The target was a B12-binding domain-containing protein.

Target sequence: MREKKLKILLAKPGLDGHDVGVKVLGHALVDAGFEVVYTGLRKSIDDIVKMAEDHKVDLIGLSILSGTHLVICQQMNQAMKKANLTTPWIMGGNIPDDDVDAIVAAGATAAFPTGTTIEEVIDYCNELSQNS

Starting minibinder sequence: SFREVREEVEFLGDVLPLLKKNGVDKTELRAKYLELKAVYDAVKDNYDDDEPDDSEDFRILYFKISLIVAVFIKIIRKNKSRIKINK

Folding the sequences together gives this model.
């Protein structure tokens, strides 16, 4: 098991103003032992990828509640390829169960549908930390 | 910066009412928040959002915030069915 903390970037791309959930998750991840960088609201996909590079994060988490998650996935995949960045990225928020496979097919490492608990996300991050 | 202090105070004000009623922990958290809010309100007009956070006022505010956040997060993690949080 590595002793190094995973550094996780949490982001809300676009015009999504629903930030209570991502802030609670951020505090919960810090409580669970992770390093968290929260981008704040209204970051473009290119800004998010640049921040992920600059901070050398181990995981990128996108929080989408606006229903634009499939469009954001396509933009994220393109921006990651353009930057030649291979950091795993995941998506959560208001995600229908039926869209999970499409999000993963678009390049996300995982998608967390509506109703996912904080502990499920922490468990995912703990598993990622153990396997890295 | 004072922006970070303001954002945390506003965050706590937004989330504590969402806890379902029950238990001593909620009452104690609300009391701690009111104490934080009183200190914050007494000093907030002295600072711009961009002001560096190296004064004694900031140390007091950050300390009070951290105590409330620690208890709040332990409650959320223990009782995950009460507030659904998506990433």
């Amino acid at each position: 098991m590595r002793e190094k903390k995973l550094k996780i970037l949490l982001a809300k791309p676009g015009l999504d103003g629903h930030d209570v959930g991502v802030k609670v998750l951020g505090h919960a991840l810090v409580d669970a032992g992770f390093e968290v960088v929260y981008t704040g609201l209204r970051k473009s996909i290119d800004d998010i990828v640049k921040m992920a590079e600059d901070h050398k994060v181990d995981l990128i988490g996108l929080s989408i509640l606006s229903g634009t998650h499939l469009v954001i996935c396509q933009q994220m995949n393109q921006a990651m390829k353009k930057a030649n960045l291979t950091t795993p990225w995941i998506m959560g928020g208001n995600i229908p169960d039926d869209d999970v496979d499409a999000i993963v097919a678009a390049g996300a490492t995982a998608a967390f549908p509506t109703g996912t608990t904080i502990e499920e996300v922490i468990d995912y991050c703990n598993e990622l930390s153990q396997n890295s | 910066s004072f922006r970070e202090v303001r954002e945390e105070v506003e965050f706590l004000g937004d989330v504590l009412p969402l806890l379902k009623k029950n238990g001593v922990d909620k009452t104690e958290l609300r009391a701690k928040y009111l104490e934080l809010k009183a200190v914050y309100d007494a000093v907030k007009d002295n600072y711009d959002d961009d002001e560096p956070d190296d004064s004694e006022d900031f140390r007091i505010l950050y300390f009070k915030i951290s105590l409330i956040v620690a208890v709040f997060i332990k409650i959320i993690r223990k009782n995950k069915s009460r507030i659904k949080i998506n990433k």

All structures and outcomes described here were computed predictions, not experimental measurements.

## Mutant 1

The starting binder, the first incumbent, received E to K at position 7 (helix 1) and K to N at position 74 (helix 3). E7 had only grazed target K23, and K74 target D31. The predicted change in binding was a large decrease. No reliable pose emerged, and such marginal contacts did not explain the drop.

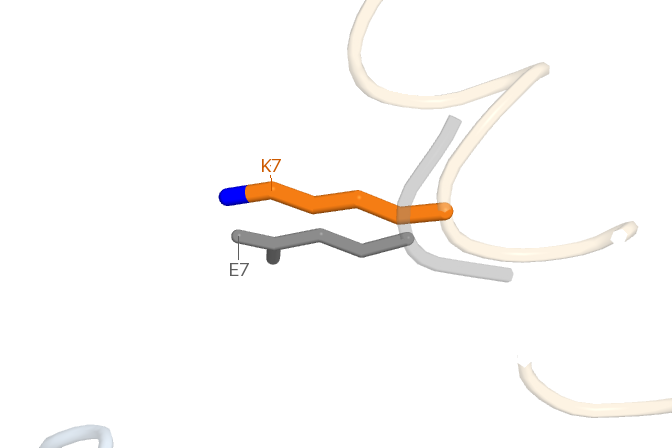
E to K at position 7, with the old side chain gray and the new one orange; target residues, blue in close-ups, were too distant to draw. In every panel, a dashed line is a polar contact in that particular model; the text counts only contacts that most of the models share.

## Mutant 2

The substitutions were R to Q at position 77 (helix 3) and N to E at position 86 (the C-terminal tail). R77 had formed salt bridges with target D31 and E119 and touched A32 and I122; N86 had brushed target G21. The pair was a large predicted loss for binding. The mutant could not be placed confidently, perhaps partly because neutral glutamine cannot form salt bridges.

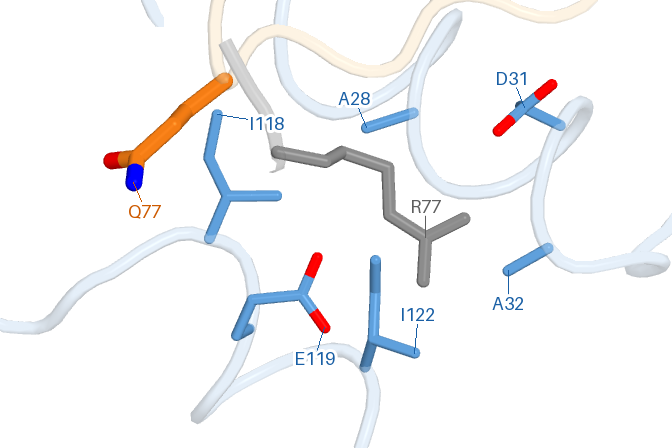
R to Q at position 77, overlaid on the earlier pose near target D31, A32, E119 and I122.

## Mutant 3

This mutant combined F to L at position 11, I to V at position 85 and K to R at position 87. F11, in helix 1, had rested against target K23, V24 and H27, and I85 against target V24; K87 had no steady partner. The binder was predicted to hold on far more loosely than the incumbent. Its pose was uncertain, possibly because smaller side chains covered target V24 poorly.

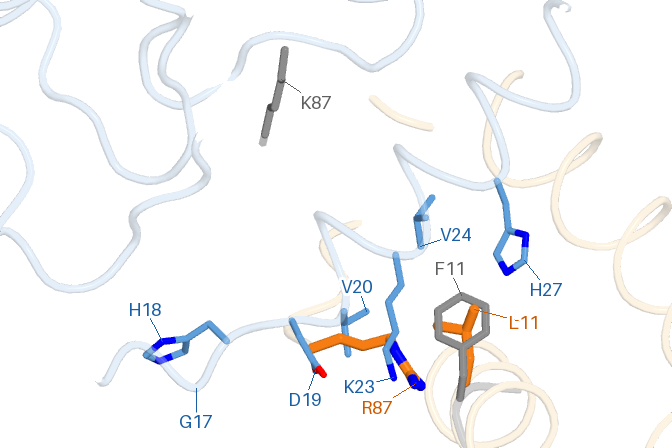
F to L at position 11 and K to R at position 87, overlaid on the earlier pose with target K23, V24 and H27.

## Mutant 4

V to A at position 15, in helix 1, came with K to F at position 87. V15 had leaned on target V20, while K87 was unengaged. Seemingly, the modelled affinity was higher, and this mutant became the incumbent.

A15 only skimmed V20, but F87 nestled among target L25, G92, F112 and V121, with a backbone hydrogen bond to S63. The pose shifted, shedding some contacts with target H27 and A28 and bringing binder D14, L18 and I76 onto target V20, V24 and I118, respectively. Burying a ring in a nonpolar pocket, ill suited to charged lysine, plausibly helped, though neither substitution was tested alone.

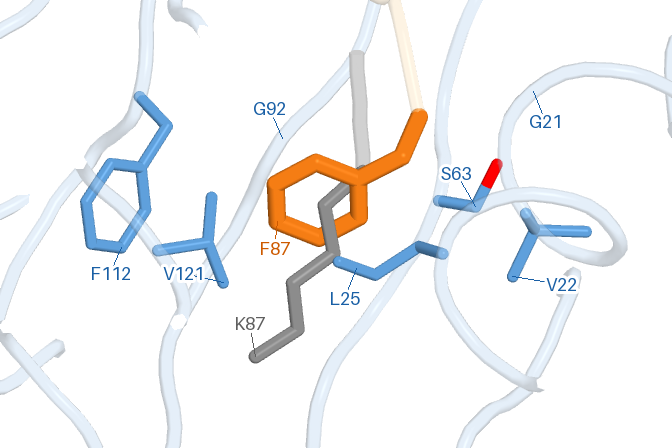
K to F at position 87, with target L25, S63, G92, F112 and V121.

## Mutant 5

Next came E to S at position 51, V to T at position 69 and I to V at position 73. Loop residue E51 had no steady contact; in helix 3, V69 had grazed target H27 and I73 had touched target H27 and D31. The computed change in binding was an increase, so all three were carried forward. S51 stayed free, T69 still grazed H27, V73 kept D31, and binder I76 gained target A28. Helix 3 may have settled better, but the contacts offered little explanation.

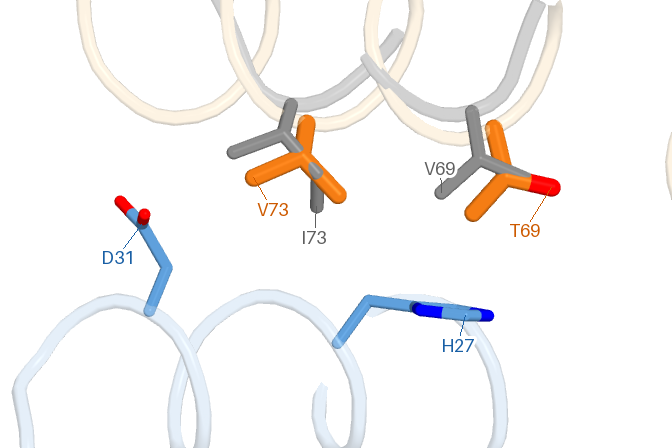
I to V at position 73 and V to T at position 69, with target H27 and D31.

## Mutant 6

Helix 3 received I to V at position 68 and F to L at position 72. I68 had no lasting contact, whereas F72 had lain against target V24. The pair was a predicted gain for binding and gave the new incumbent. Neither new residue steadily touched the target. Binder I76 gained target V24 as binder L18 lost it, and F87 reached target V22, suggesting that less bulk let other residues fit closer.

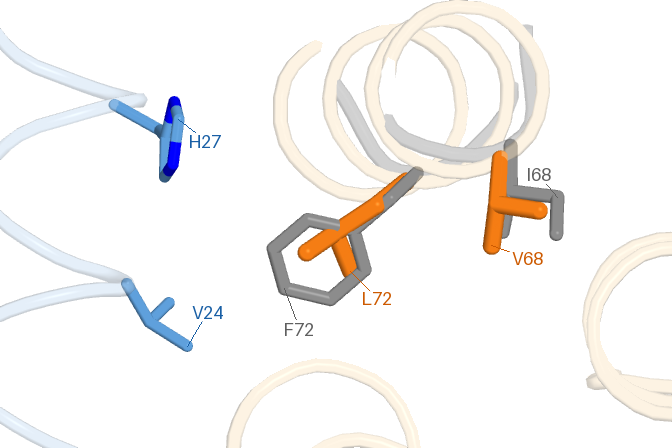
F to L at position 72 and I to V at position 68, with target V24 and H27.

## Mutant 7

S to T at position 81 accompanied F to S at position 87. S81, in helix 3, had touched target E119, and F87 had occupied the pocket. The binder was expected to grip far more loosely than the incumbent. No dependable pose resulted; serine was probably too small and polar for the pocket.

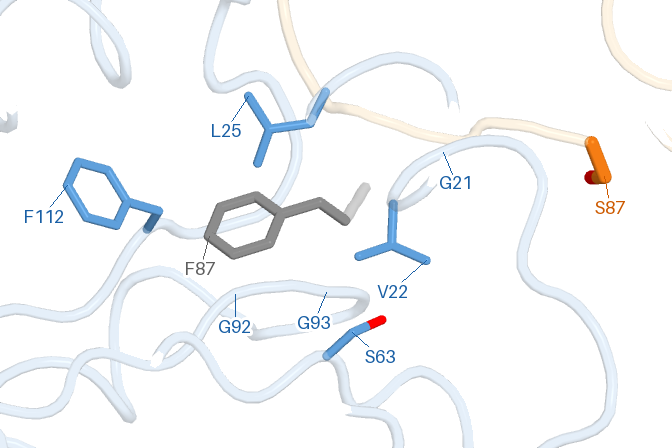
F to S at position 87, overlaid on the earlier pose near target V22, L25 and F112.

## Mutant 8

The substitutions were D to V at position 14 and N to L at position 86. D14 had contacted target V20, and N86 target G93. Predicted affinity appeared far lower than the incumbent's. Yet V14 kept V20 and L86 added target L65 and T114, while F87 traded target V22 for packing against G61 and S63. These contacts did not account for the decline.

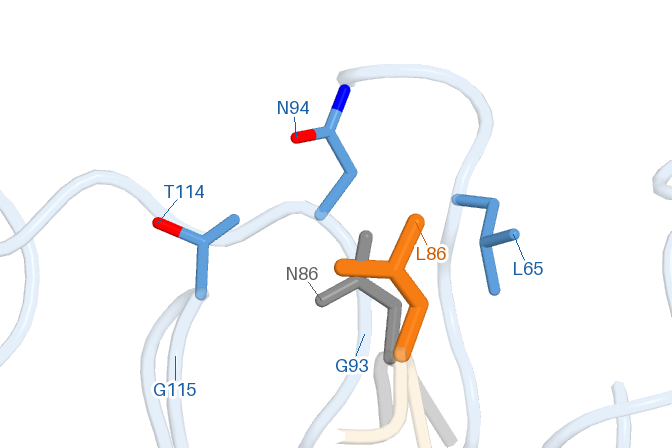
N to L at position 86, with target L65, G93 and T114.

## Mutant 9

F to V at position 11 was paired with N to G at position 86. F11 had spanned target V20, K23, V24 and H27; N86 had met target G93. The modelled change in binding was a steep decrease. V11 retained only K23, and G86 made only glancing contacts. Lost nonpolar coverage and a floppier tail may both have mattered.

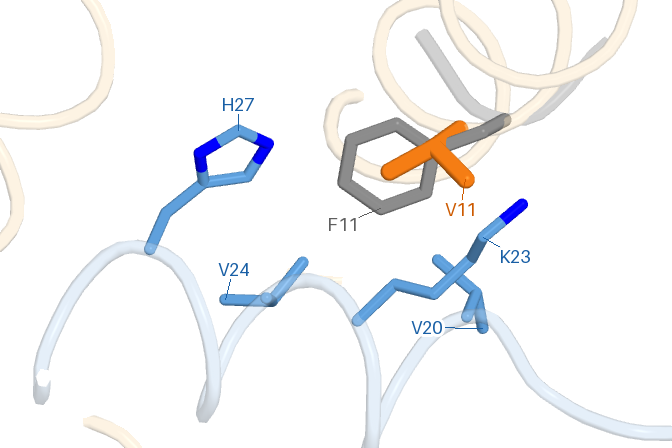
F to V at position 11, with target V20, K23, V24 and H27.

## Mutant 10

This mutant carried F to M at position 11, I to L at position 83 and F to P at position 87. F11 had covered the target helix around V24, and F87 the pocket; tail residue I83 had held target I118 through packing and a backbone hydrogen bond. The set was a heavy predicted loss for binding. No trustworthy pose was found, perhaps because both aromatic anchors were gone.

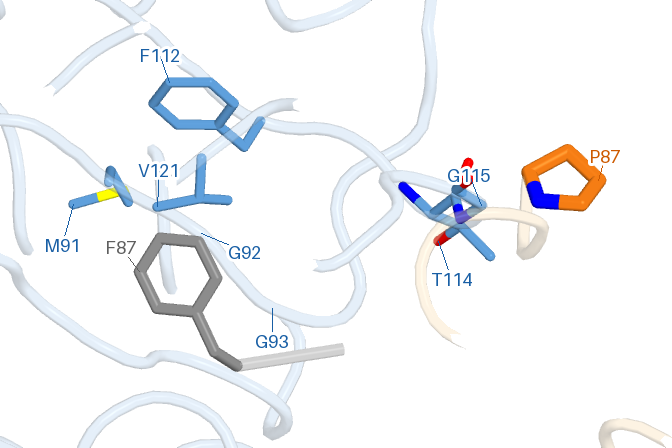
F to P at position 87, overlaid on the earlier pose near target G92, F112 and V121.

## Mutant 11

R to E at position 77 joined I to A at position 83. R77 had paired with target D31, and I83 with target I118. The predicted hold was far looser than the incumbent's. The pose was unresolved, but glutamate would likely repel D31, and alanine offers I118 little surface.

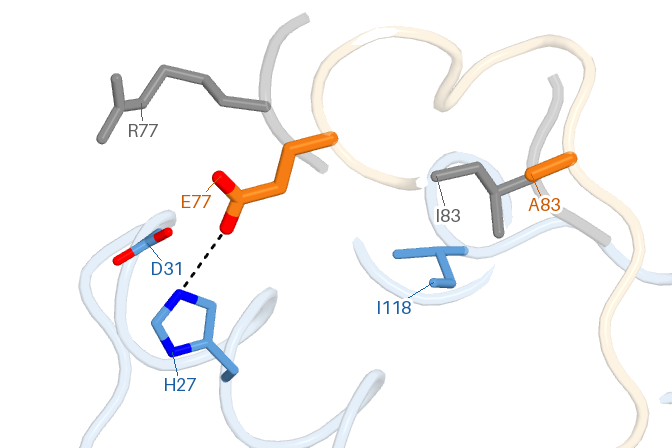
I to A at position 83 and R to E at position 77, with target H27, D31 and I118.

## Mutant 12

Helix 1 received E to D at position 7 and F to H at position 11. E7 had brushed target K23, part of the patch under F11. Computed affinity seemed much lower than the incumbent's. D7 still brushed K23; H11 touched it and hydrogen-bonded to target H27, but left V20 and V24. A polar bond apparently could not replace that hydrophobic packing.

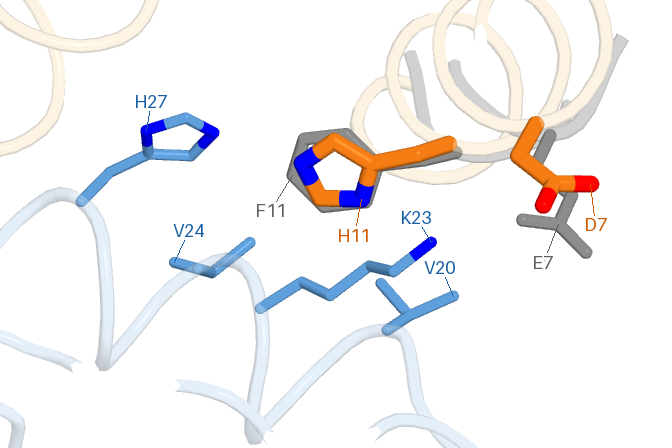
F to H at position 11 and E to D at position 7, with target V20, K23, V24 and H27.

## Mutant 13

The substitutions were V to S at position 73, N to E at position 86 and F to T at position 87. In the incumbent, V73 touched target H27 and D31, N86 target G93, and F87 the pocket. The predicted change in binding was a sharp decrease. S73 and T87 merely skimmed the target. E86 added target T114 and a hydrogen bond to the G115 backbone, probably too little to offset the vacated pocket.

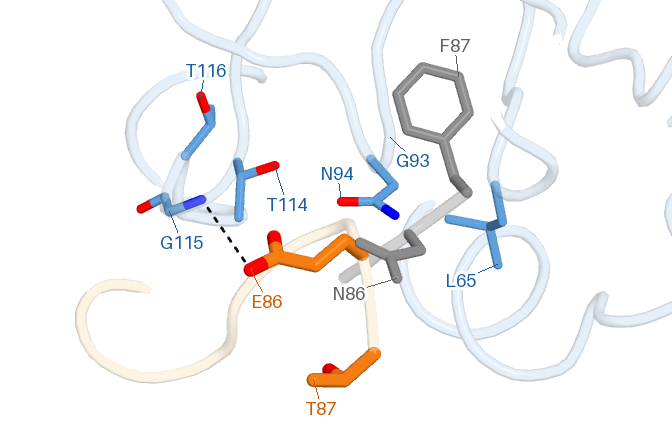
F to T at position 87 and N to E at position 86, with the old binder overlaid on the new pose near target G93, T114 and G115.

## Mutant 14

F to Y at position 11 came with I to V at positions 76 and 83. F11 had covered its helical patch, I76 had touched target V24, A28 and I118, and I83 had also held I118. Together they were a large computed loss for binding. The pose shifted: Y11 lay on target V20, G21 and L65, V76 lost A28, and V83 kept its contacts. Tyrosine's hydroxyl may have suited the original patch poorly, though the smaller valines could share responsibility.

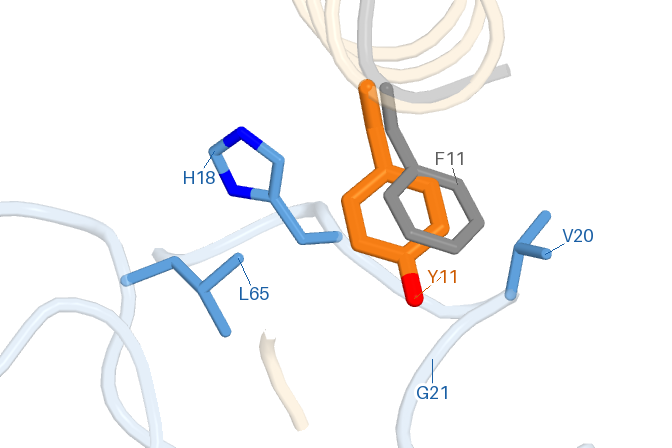
F to Y at position 11, with the old binder overlaid on the new pose near target V20, G21 and L65.

## Mutant 15

K to R at position 80 accompanied F to W at position 87. K80, in helix 3, had touched target I118 and E119, with a backbone hydrogen bond to the latter; F87 had sat in the pocket. The binder was predicted to hold on about as tightly as the incumbent, which was retained. R80 added a salt bridge to target D31, and W87 reached further, to target L62, I90 and M91. The pocket apparently tolerated a larger ring, but extra contacts brought no clear benefit.

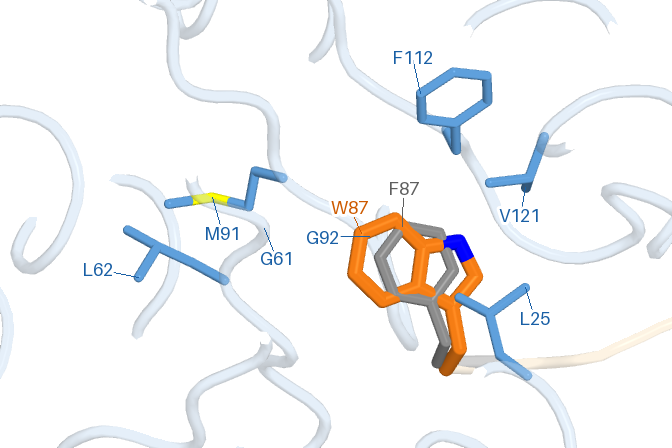
F to W at position 87, with target L25, L62, M91 and F112.

## Mutant 16

Helix 3 received R to S at position 77 and K to T at position 80. R77 had bridged to target D31, and K80 had engaged target I118 and E119. Modelled affinity appeared lower than the incumbent's. T80 kept both partners, but S77 only grazed D31 and binder I76 lost I118. The missing salt bridge likely contributed.

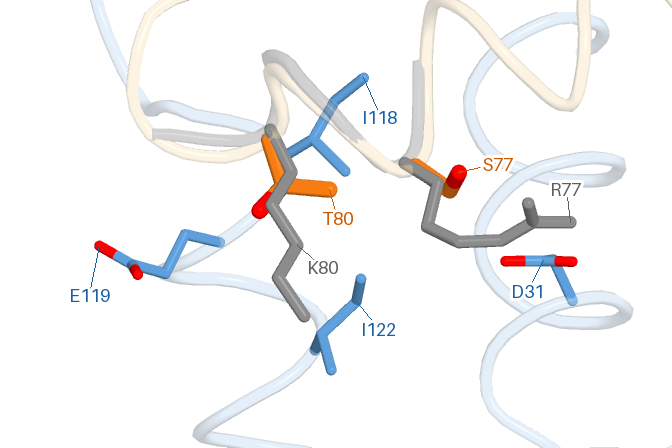
K to T at position 80 and R to S at position 77, with target D31, I118 and E119.

## Mutant 17

This mutant combined D to L at position 14, L to I at position 18 and R to N at position 77. D14 and L18 had rested on target V20, and R77 had paired with target D31. The expected change in binding was a decrease. L14 and I18 kept V20 while N77 scarcely reached D31, again suggesting that the salt bridge mattered.

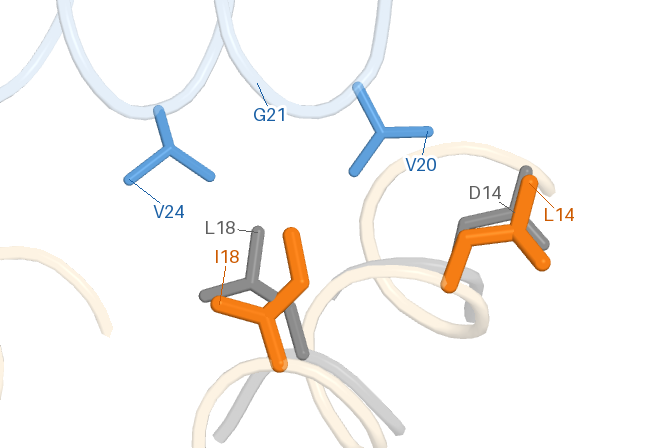
L to I at position 18 and D to L at position 14, with target V20, G21 and V24.

## What the predictions favored

The best design was mutant 6, which included the substitutions of mutants 4 and 5. It had a confidently modelled interface and was predicted to bind far better than the start.

Final sequence: SFREVREEVEFLGDALPLLKKNGVDKTELRAKYLELKAVYDAVKDNYDDDSPDDSEDFRILYFKISLVTAVLVKIIRKNKSRIKINF

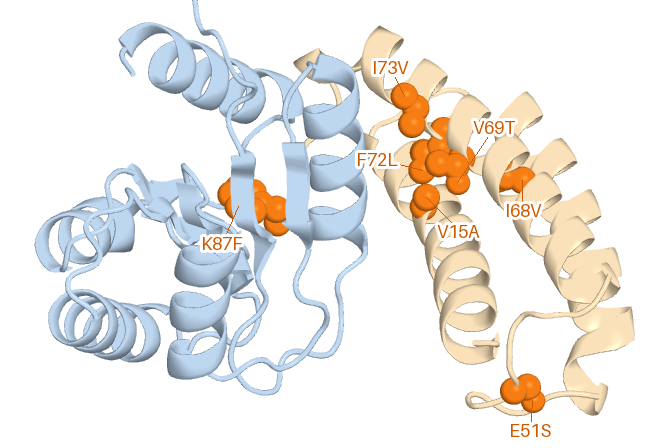
The final complex, with the target pale blue, the binder pale orange and side chains differing from the start as orange spheres.

Substitutions always came in groups, so each position's preference was an inference. The predictions favored two aromatic anchors: F11 across target V20, K23, V24 and H27, and F or W at position 87 in the pocket lined by target L25, F112 and V121. They also favored R77 opposite target D31, and isoleucines at 76, 83 and 85 around target I118. Binder positions 80, 83 and 85 added backbone hydrogen bonds to target E119, I118 and T116, respectively. Smaller nonpolar residues suited binder positions 15, 72 and 73.

The predictions disfavored replacing F11, even with tyrosine, putting small residues at 87, or removing the positive charge at 77. Every mutant that replaced N86 also fared poorly, even when it gained contacts.